The starting design is an antibody Fv modelled against a bacterial DUF433 domain-containing protein. Every effect on binding described here is a prediction drawn from computed structures, and none has been measured.

Target sequence: MTLSTTIYPYITANKTILGGVPIIEGTRISVRAIAGYYQMGMSVDEILAILSHLRPSQVLSALAYYFDHQQKIDQDLANASDAEFWKSQVLIYP

Starting design: VH: QVQLVQSGAEVKKPGASVKVSCKASGYNFLLYSMHWVRQAPGQGLEWMGETLLLDGATTYNEKFKGKATMTRDTSTSTAYMELSSLRSEDTAVYYCTIAIELKPLTTYWGQGTLVTVSS VL: DIVMTQTPLSLSVTPGQPASISCRSSQSLDQGYNYTSLEWYLQKPGQSPKLLIYKVSNRASGVPDRFSGSGSGTGFTLKISRVEAEDVGVYYCFQDGHPSATFGGGTKLEIK

Predicted structure:
Amino acid sequence: MTLSTTIYPYITANKTILGGVPIIEGTRISVRAIAGYYQMGMSVDEILAILSHLRPSQVLSALAYYFDHQQKIDQDLANASDAEFWKSQVLIYP
Amino acid sequence: QVQLVQSGAEVKKPGASVKVSCKASGYNFLLYSMHWVRQAPGQGLEWMGETLLLDGATTYNEKFKGKATMTRDTSTSTAYMELSSLRSEDTAVYYCTIAIELKPLTTYWGQGTLVTVSS
Amino acid sequence: DIVMTQTPLSLSVTPGQPASISCRSSQSLDQGYNYTSLEWYLQKPGQSPKLLIYKVSNRASGVPDRFSGSGSGTGFTLKISRVEAEDVGVYYCFQDGHPSATFGGGTKLEIK
């Protein structure tokens, strides 16, 4: 039996959108954004409340992608954010 | 209560640049995208782009790529939109806006910033 | 970019009468898994725009039930069952889709 090679349904990349970062297909919402909300301590339901045009399966697929690429995505978040952002979100600098 | 307060009107000469600010209050600044919309005198609304305030990721309308730069400062809850190499056709009112799902959805708009480009 | 074409460009309506504004997109706004992000805005004279309708047919906060939206694919309609004097202004449709968002050209509503 051959399993499907499609691992992250709804996740794609388009170089004309945010420079080709992983996004939720048909949107401008990146996996990085979903990961950032998750790191703030938000649940899937809370993320859906602020991104109410999305479905739960899209958010869950983005989180699956994030967990399999954590180092890369965490670095992308750090590079995109200043030191004050990281202090406020992860309480690294009390 | 949610407010977006924009910087005041600007008068510029062709070739100059301008930076419009949009200070947000009354909600968690990081949770939403900030959109920028322009309206030339007597004309309709034109979407310029959006910035996700969490990480600064910005999507531009192709028309404004290289012309507009959208940024934010999370420490002051302020979004910025800068226009470079101004021309007379850049004369317009510039709005910042967000959408917040409060069941039902509500949008909040800045008061608009008039940028006038004249020699 | 998706071009949004509104008709009519203007209309003049007697108070109490219905009004209908059409918006057509250059390609389908149906995006499979995503809700259709079609909105209607009203800009009253001298004011910032205000949201009337989102996701094709949902009324935004504080919007009277005389406003209704409908449509799918490439064709969308805003209806006002009984026009009131406070409804004067310019109406815009807006799509917030991938890769970029666009406004329609606007429809001016006046009272006779």

Antibody residues carry the prefix H: or L: for the heavy or light chain and are numbered sequentially along each; target residues have no prefix. CDR-H1 and CDR-H2 rest against the target helix bearing Ala33, Gly36 and Tyr37, where H:Asp55 forms a salt bridge with Arg32. CDR-L3 lies along the loop residues Ile17, Gly26 and Thr27. Both chains reach the neighbouring Arg28, through salt bridges from H:Glu50 and L:Asp96.

## Trial 1: H:Thr59

The substitution is H:threonine 59 to tryptophan, in CDR-H2, where the threonine packs against Arg28. The variant comes out ahead in the prediction and becomes the best design so far. H:Trp59 retains that contact, hydrogen-bonds to the Arg28 backbone and reaches Ile17, Leu18 and Ile23. Its broad indole ring probably covers a hydrophobic patch that threonine is too small to span.

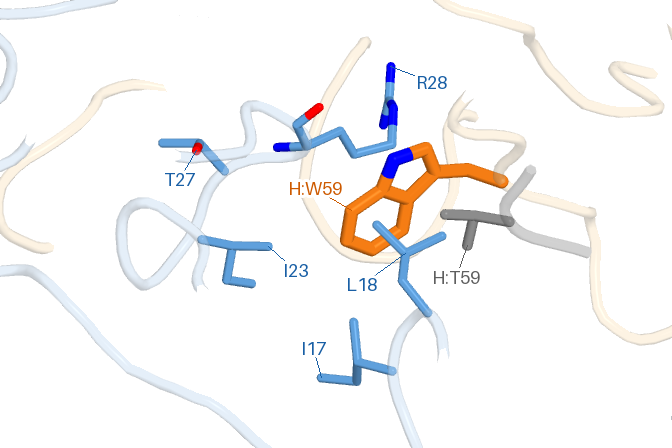
H:Threonine 59 to tryptophan beside Ile17, Leu18, Ile23 and Arg28, with the old side chain gray, the new one orange and target residues blue. Dashes in these pictures mark polar contacts in a single prediction; a bond that most other predictions lack is treated as absent in the text.

## Trial 2: H:Asp55

This trial changes H:aspartate 55 to leucine. In the best design so far, this CDR-H2 aspartate pairs with Arg32 and hydrogen-bonds to Ser30. The variant is far inferior by the score and is discarded. Its placement is too uncertain for contacts to be read, but leucine can offer neither the charge nor the side-chain hydrogen bond, a likely cause of the decline.

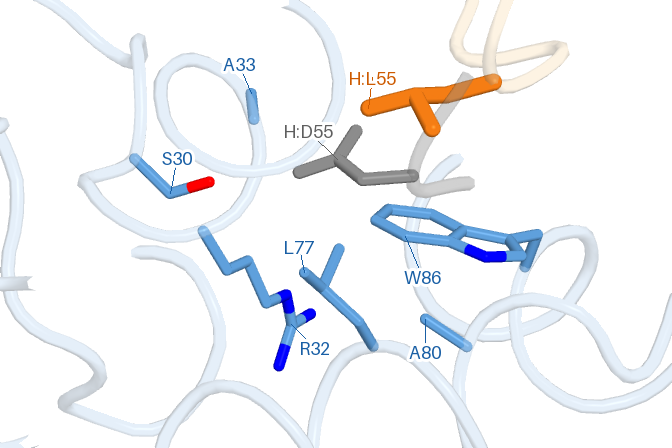
H:Aspartate 55 to leucine, with Ser30, Arg32 and Ala33.

## Trial 3: H:Leu30 and H:Leu54

H:Leucine 30 to phenylalanine is combined with H:leucine 54 to isoleucine. The former leucine only grazes Tyr37, while the latter lies against Ala33, Gly36 and Tyr37. The prediction is essentially unchanged, and neither substitution is kept. H:Phe30 meets Phe85 and H:Ile54 adds Met40, so extra hydrophobic contact does not guarantee a gain.

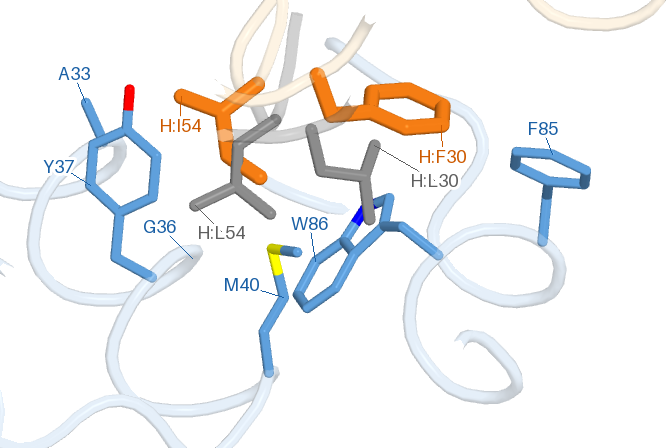
H:Leucine 30 to phenylalanine and H:leucine 54 to isoleucine, with Ala33, Gly36, Tyr37, Met40 and Phe85.

## Trial 4: H:Trp59

Changing H:tryptophan 59 to tyrosine alters the ring that covers Ile17, Leu18, Ile23 and Arg28. The variant comes out behind in the prediction, so tryptophan stays. Tyrosine preserves the hydrogen bond to the Arg28 backbone but no longer reaches Ile23. Together with the threonine result, this suggests that the patch rewards a larger ring surface.

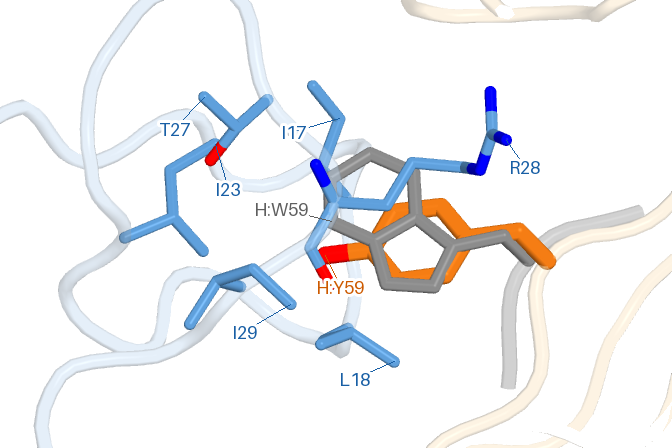
H:Tryptophan 59 to tyrosine, with Ile17, Leu18, Ile23 and Arg28.

## Trial 5: H:Asp55

The substitution H:aspartate 55 to threonine places a small, neutral, polar residue at the site that engages Ser30 and Arg32. It falls far behind in the prediction and is dropped. Again, no reliable pose emerges. Since a hydroxyl also fails to replace the carboxylate, the negative charge beside Arg32 probably matters more than polarity alone.

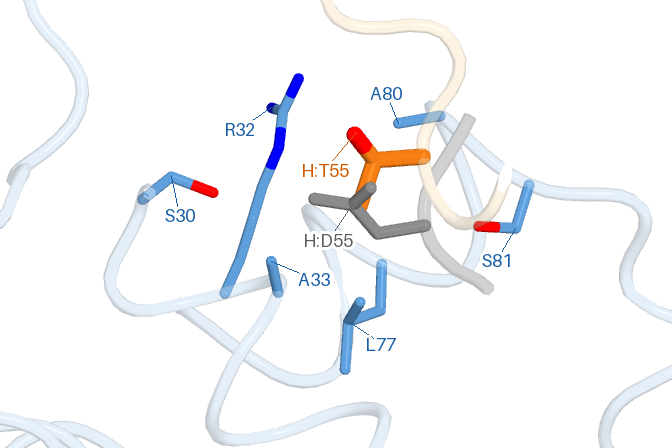
H:Aspartate 55 to threonine, with Ser30, Arg32 and Ala33.

## Trial 6: L:His98

In CDR-L3, the change is L:histidine 98 to tyrosine. The histidine rests on Gly26 and Thr27 and hydrogen-bonds to the Thr27 backbone. Superior by the score, the variant becomes the best design so far. L:Tyr98 gives up that bond but extends to Ile23, and neighbouring L:Pro99 gains a backbone hydrogen bond to Arg28. Fuller coverage of the hydrophobic patch may outweigh the lost polar contact.

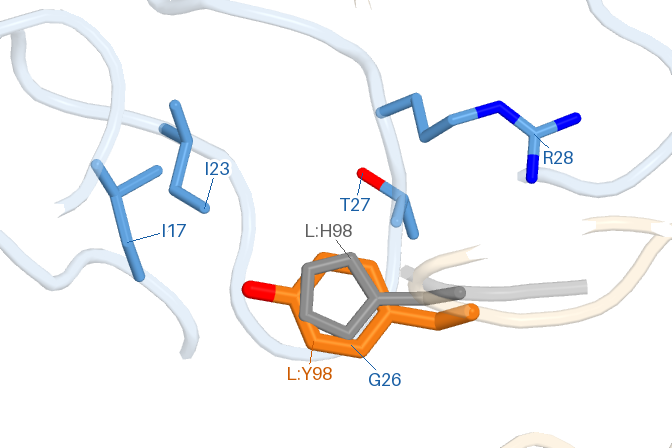
L:Histidine 98 to tyrosine, with Ile23, Gly26, Thr27 and Arg28.

## Trial 7: L:Tyr33 and L:Tyr98

L:Tyrosine 33 to threonine accompanies L:tyrosine 98 to histidine. The first tyrosine, in CDR-L1, touches Glu25 and Arg55; the second covers Ile23, Gly26 and Thr27. The pair is inferior by the score and is not retained. L:Thr33 makes no lasting contact, while L:His98 recovers its bond to Thr27 and loses Ile23. Reversing trial 6 could explain the decline, although the threonine's share is unknown.

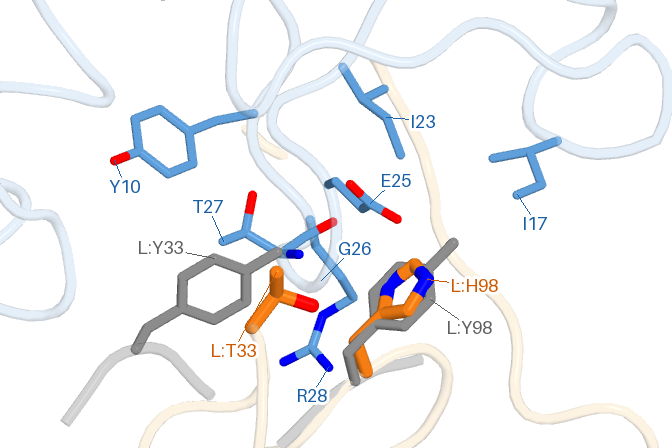
L:Tyrosine 33 to threonine and L:tyrosine 98 to histidine, with Ile23, Glu25, Gly26 and Thr27.

## Trial 8: L:Pro99

The change L:proline 99 to glycine affects a CDR-L3 residue whose backbone hydrogen-bonds to Arg28. The design comes out behind in the prediction, and proline remains. Glycine makes the same bond, so the contacts do not explain the result. Proline restricts backbone motion and may hold the loop in a useful shape.

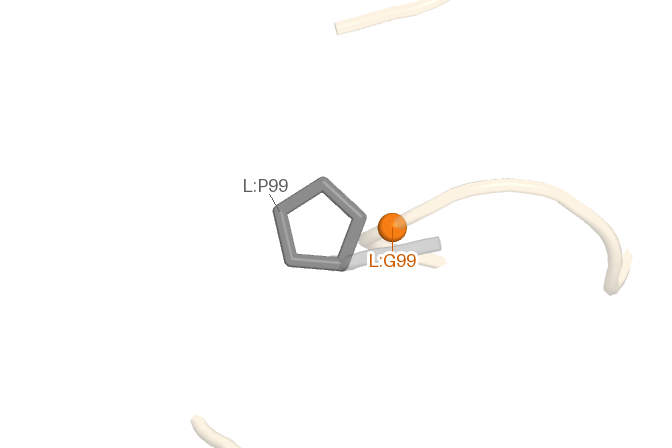
L:Proline 99 to glycine, with no target residue near enough to be drawn.

## Trial 9: H:Leu52 and H:Leu54

Within CDR-H2, H:leucine 52 to tyrosine is paired with H:leucine 54 to isoleucine. H:Leu52 only brushes Ala33 and Tyr37. H:Leu54 packs against Ala33, Gly36, Tyr37 and Trp86, with a backbone hydrogen bond to Ser81. The combination is superior by the score, and both substitutions enter the best design so far.

H:Tyr52 lies against Arg28 and Ile29, while H:Ile54 keeps the helix contacts and trades Ser81 and Trp86 for Met40. An aromatic face suits arginine and aliphatic neighbours, so the tyrosine plausibly fills underused space. However, neither substitution is tested alone, and the gain belongs to the pair.

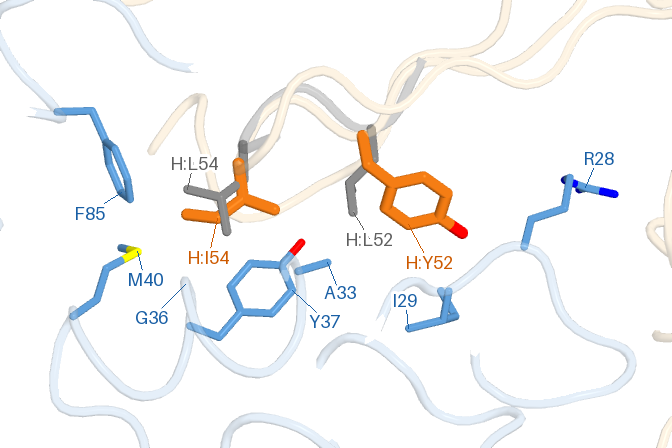
H:Leucine 52 to tyrosine and H:leucine 54 to isoleucine, with Arg28, Ile29, Ala33, Gly36, Tyr37 and Met40.

## Trial 10: L:Gly97 and L:Ala101

This trial joins L:glycine 97 to serine with L:alanine 101 to asparagine, both in CDR-L3. The glycine bonds to Arg28 through its backbone, and the alanine scarcely reaches that residue. The variant is level by the score and is set aside. The backbone bond persists and L:Asn101 adds a hydrogen bond to Arg28, perhaps of little value to an arginine already well supplied with partners.

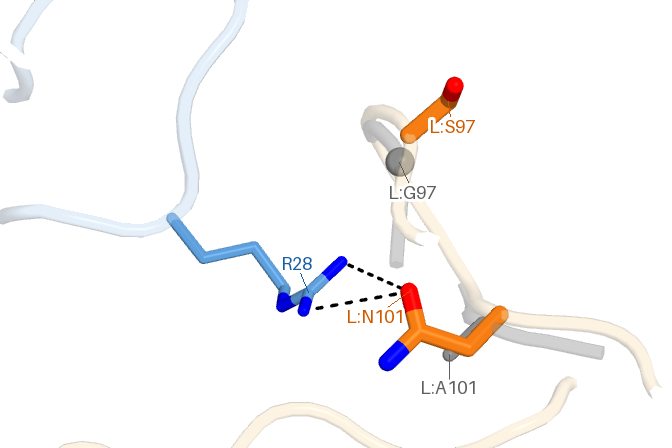
L:Glycine 97 to serine and L:alanine 101 to asparagine, with Arg28.

## Trial 11: H:Thr58

H:Threonine 58 to aspartate alters a CDR-H2 residue in marginal contact with Leu18. The prediction hardly moves, and threonine is retained. Aspartate is equally peripheral, which suggests that its charge finds no partner here.

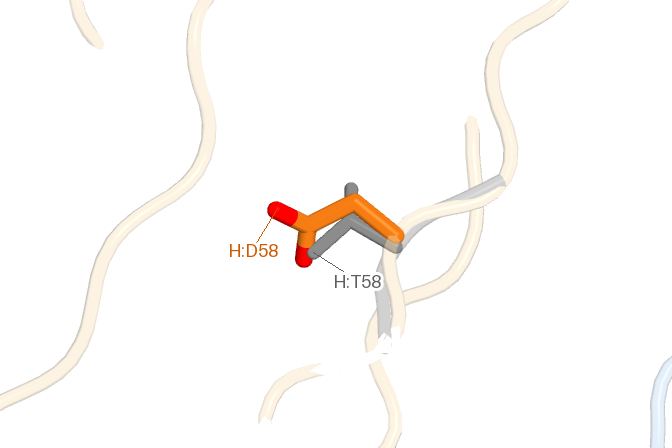
H:Threonine 58 to aspartate, with no target residue within drawing range.

## Trial 12: L:Tyr33

The substitution L:tyrosine 33 to asparagine removes a ring that now touches Tyr10 and Arg55. The result ties with the best design so far, which stands. Asparagine keeps only the Arg55 contact, implying that packing against Tyr10 contributes little.

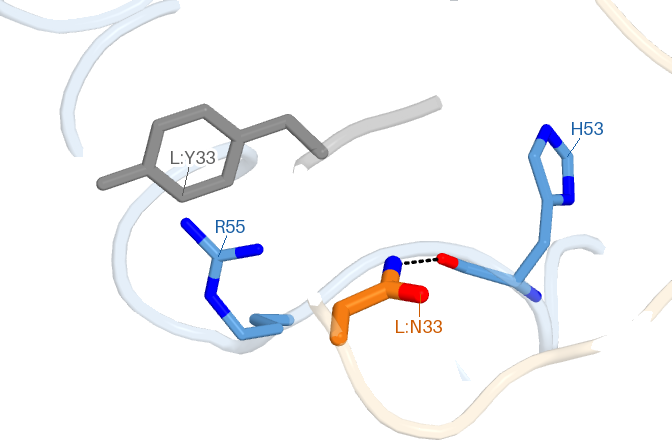
L:Tyrosine 33 to asparagine near His53 and Arg55, with the old binder overlaid on the new pose.

## Trial 13: L:Gly97

With L:glycine 97 to glutamate, an acid replaces a residue whose backbone bonds to Arg28. The variant is neither ahead nor behind in the prediction and is not adopted. Glutamate preserves that bond but forms no salt bridge. As with serine, the interaction appears indifferent to the side chain.

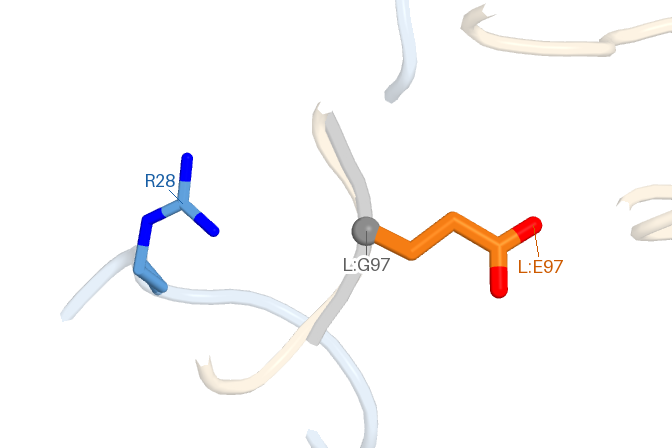
L:Glycine 97 to glutamate, with Arg28.

## Trial 14: H:Leu31 and L:Tyr98

H:Leucine 31 to proline is tested with L:tyrosine 98 to phenylalanine. The CDR-H1 leucine sits among Tyr37, Met40, Met42 and Ile50, with a backbone hydrogen bond to Tyr37; the tyrosine covers Ile23, Gly26 and Thr27. The variant is inferior by the score and is discarded. L:Phe98 reproduces the tyrosine's contacts, whereas H:Pro31 keeps the backbone bond but packs only against Met40. Lost hydrophobic packing is the likelier cause, though an effect of the missing hydroxyl cannot be excluded.

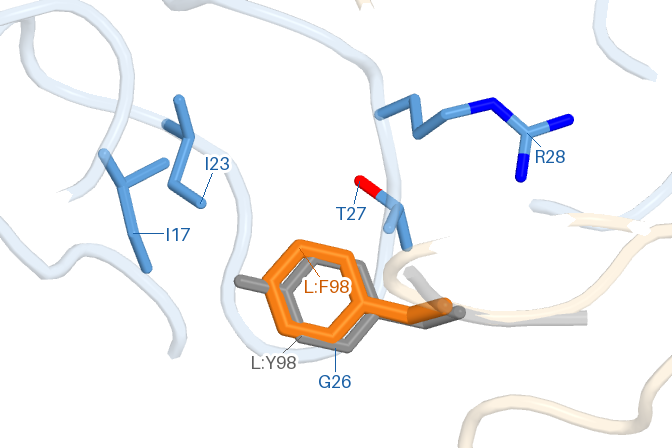
L:Tyrosine 98 to phenylalanine, with Ile23, Gly26 and Thr27.

## Trial 15: L:Tyr33

The change L:tyrosine 33 to glutamine again replaces the ring against Tyr10 and Arg55. The variant is comparable by the score, and tyrosine stays. Glutamine makes only glancing contact with Arg55, further suggesting that little depends on this position.

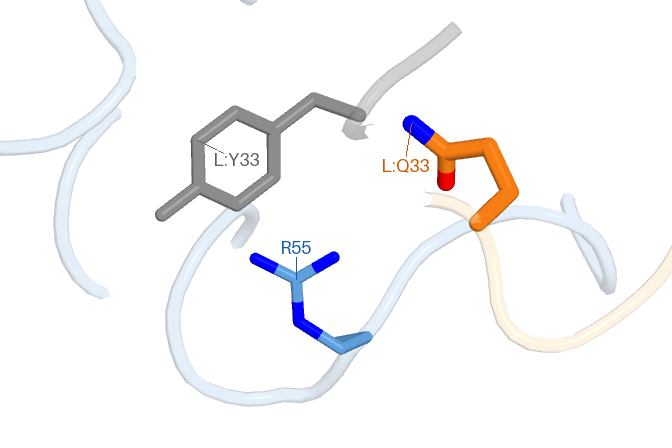
L:Tyrosine 33 to glutamine near Arg55, with the old binder overlaid on the new pose.

## The resulting design

The best design overall is that of trial 9, carrying H:Tyr52, H:Ile54, H:Trp59 and L:Tyr98. It is far superior to the starting design by the score, and its interface is predicted with confidence.

Final design: VH: QVQLVQSGAEVKKPGASVKVSCKASGYNFLLYSMHWVRQAPGQGLEWMGETYLIDGATWYNEKFKGKATMTRDTSTSTAYMELSSLRSEDTAVYYCTIAIELKPLTTYWGQGTLVTVSS VL: DIVMTQTPLSLSVTPGQPASISCRSSQSLDQGYNYTSLEWYLQKPGQSPKLLIYKVSNRASGVPDRFSGSGSGTGFTLKISRVEAEDVGVYYCFQDGYPSATFGGGTKLEIK

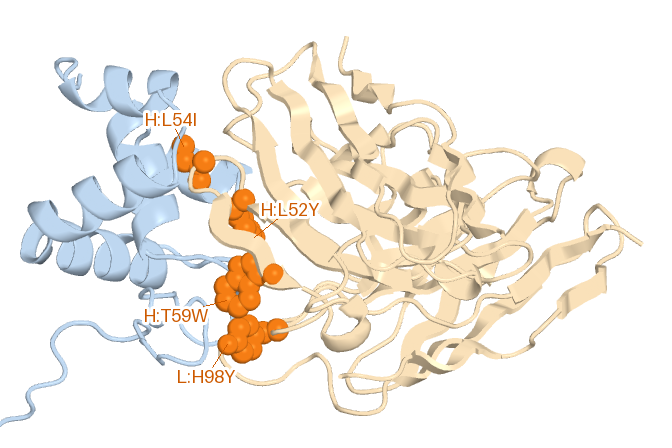
The whole final complex, with the target pale blue, the binder pale orange and side chains that differ from the start as orange spheres.

## What the target asks of a binder

The predictions favor large aromatic side chains over the patch around Ile23: tryptophan at H:59 and tyrosine at L:98. They strongly favor aspartate at H:55, beside Arg32 and Ser30. Tyrosine at H:52 and isoleucine at H:54 are favored together, covering Arg28, Ile29 and the adjoining helix. Leucine at H:31 appears suited to the hydrophobic cluster around Tyr37. Arg28 retains its salt bridges to H:Glu50 and L:Asp96, though neither acid is varied.

The predictions argue against neutral replacements at H:55, smaller residues at H:59, histidine at L:98, glycine at L:99 and, less certainly, proline at H:31. L:33, L:97 and H:58 tolerate the single substitutions tried, but neither added acids nor another hydrogen bond to Arg28 brings a predicted gain.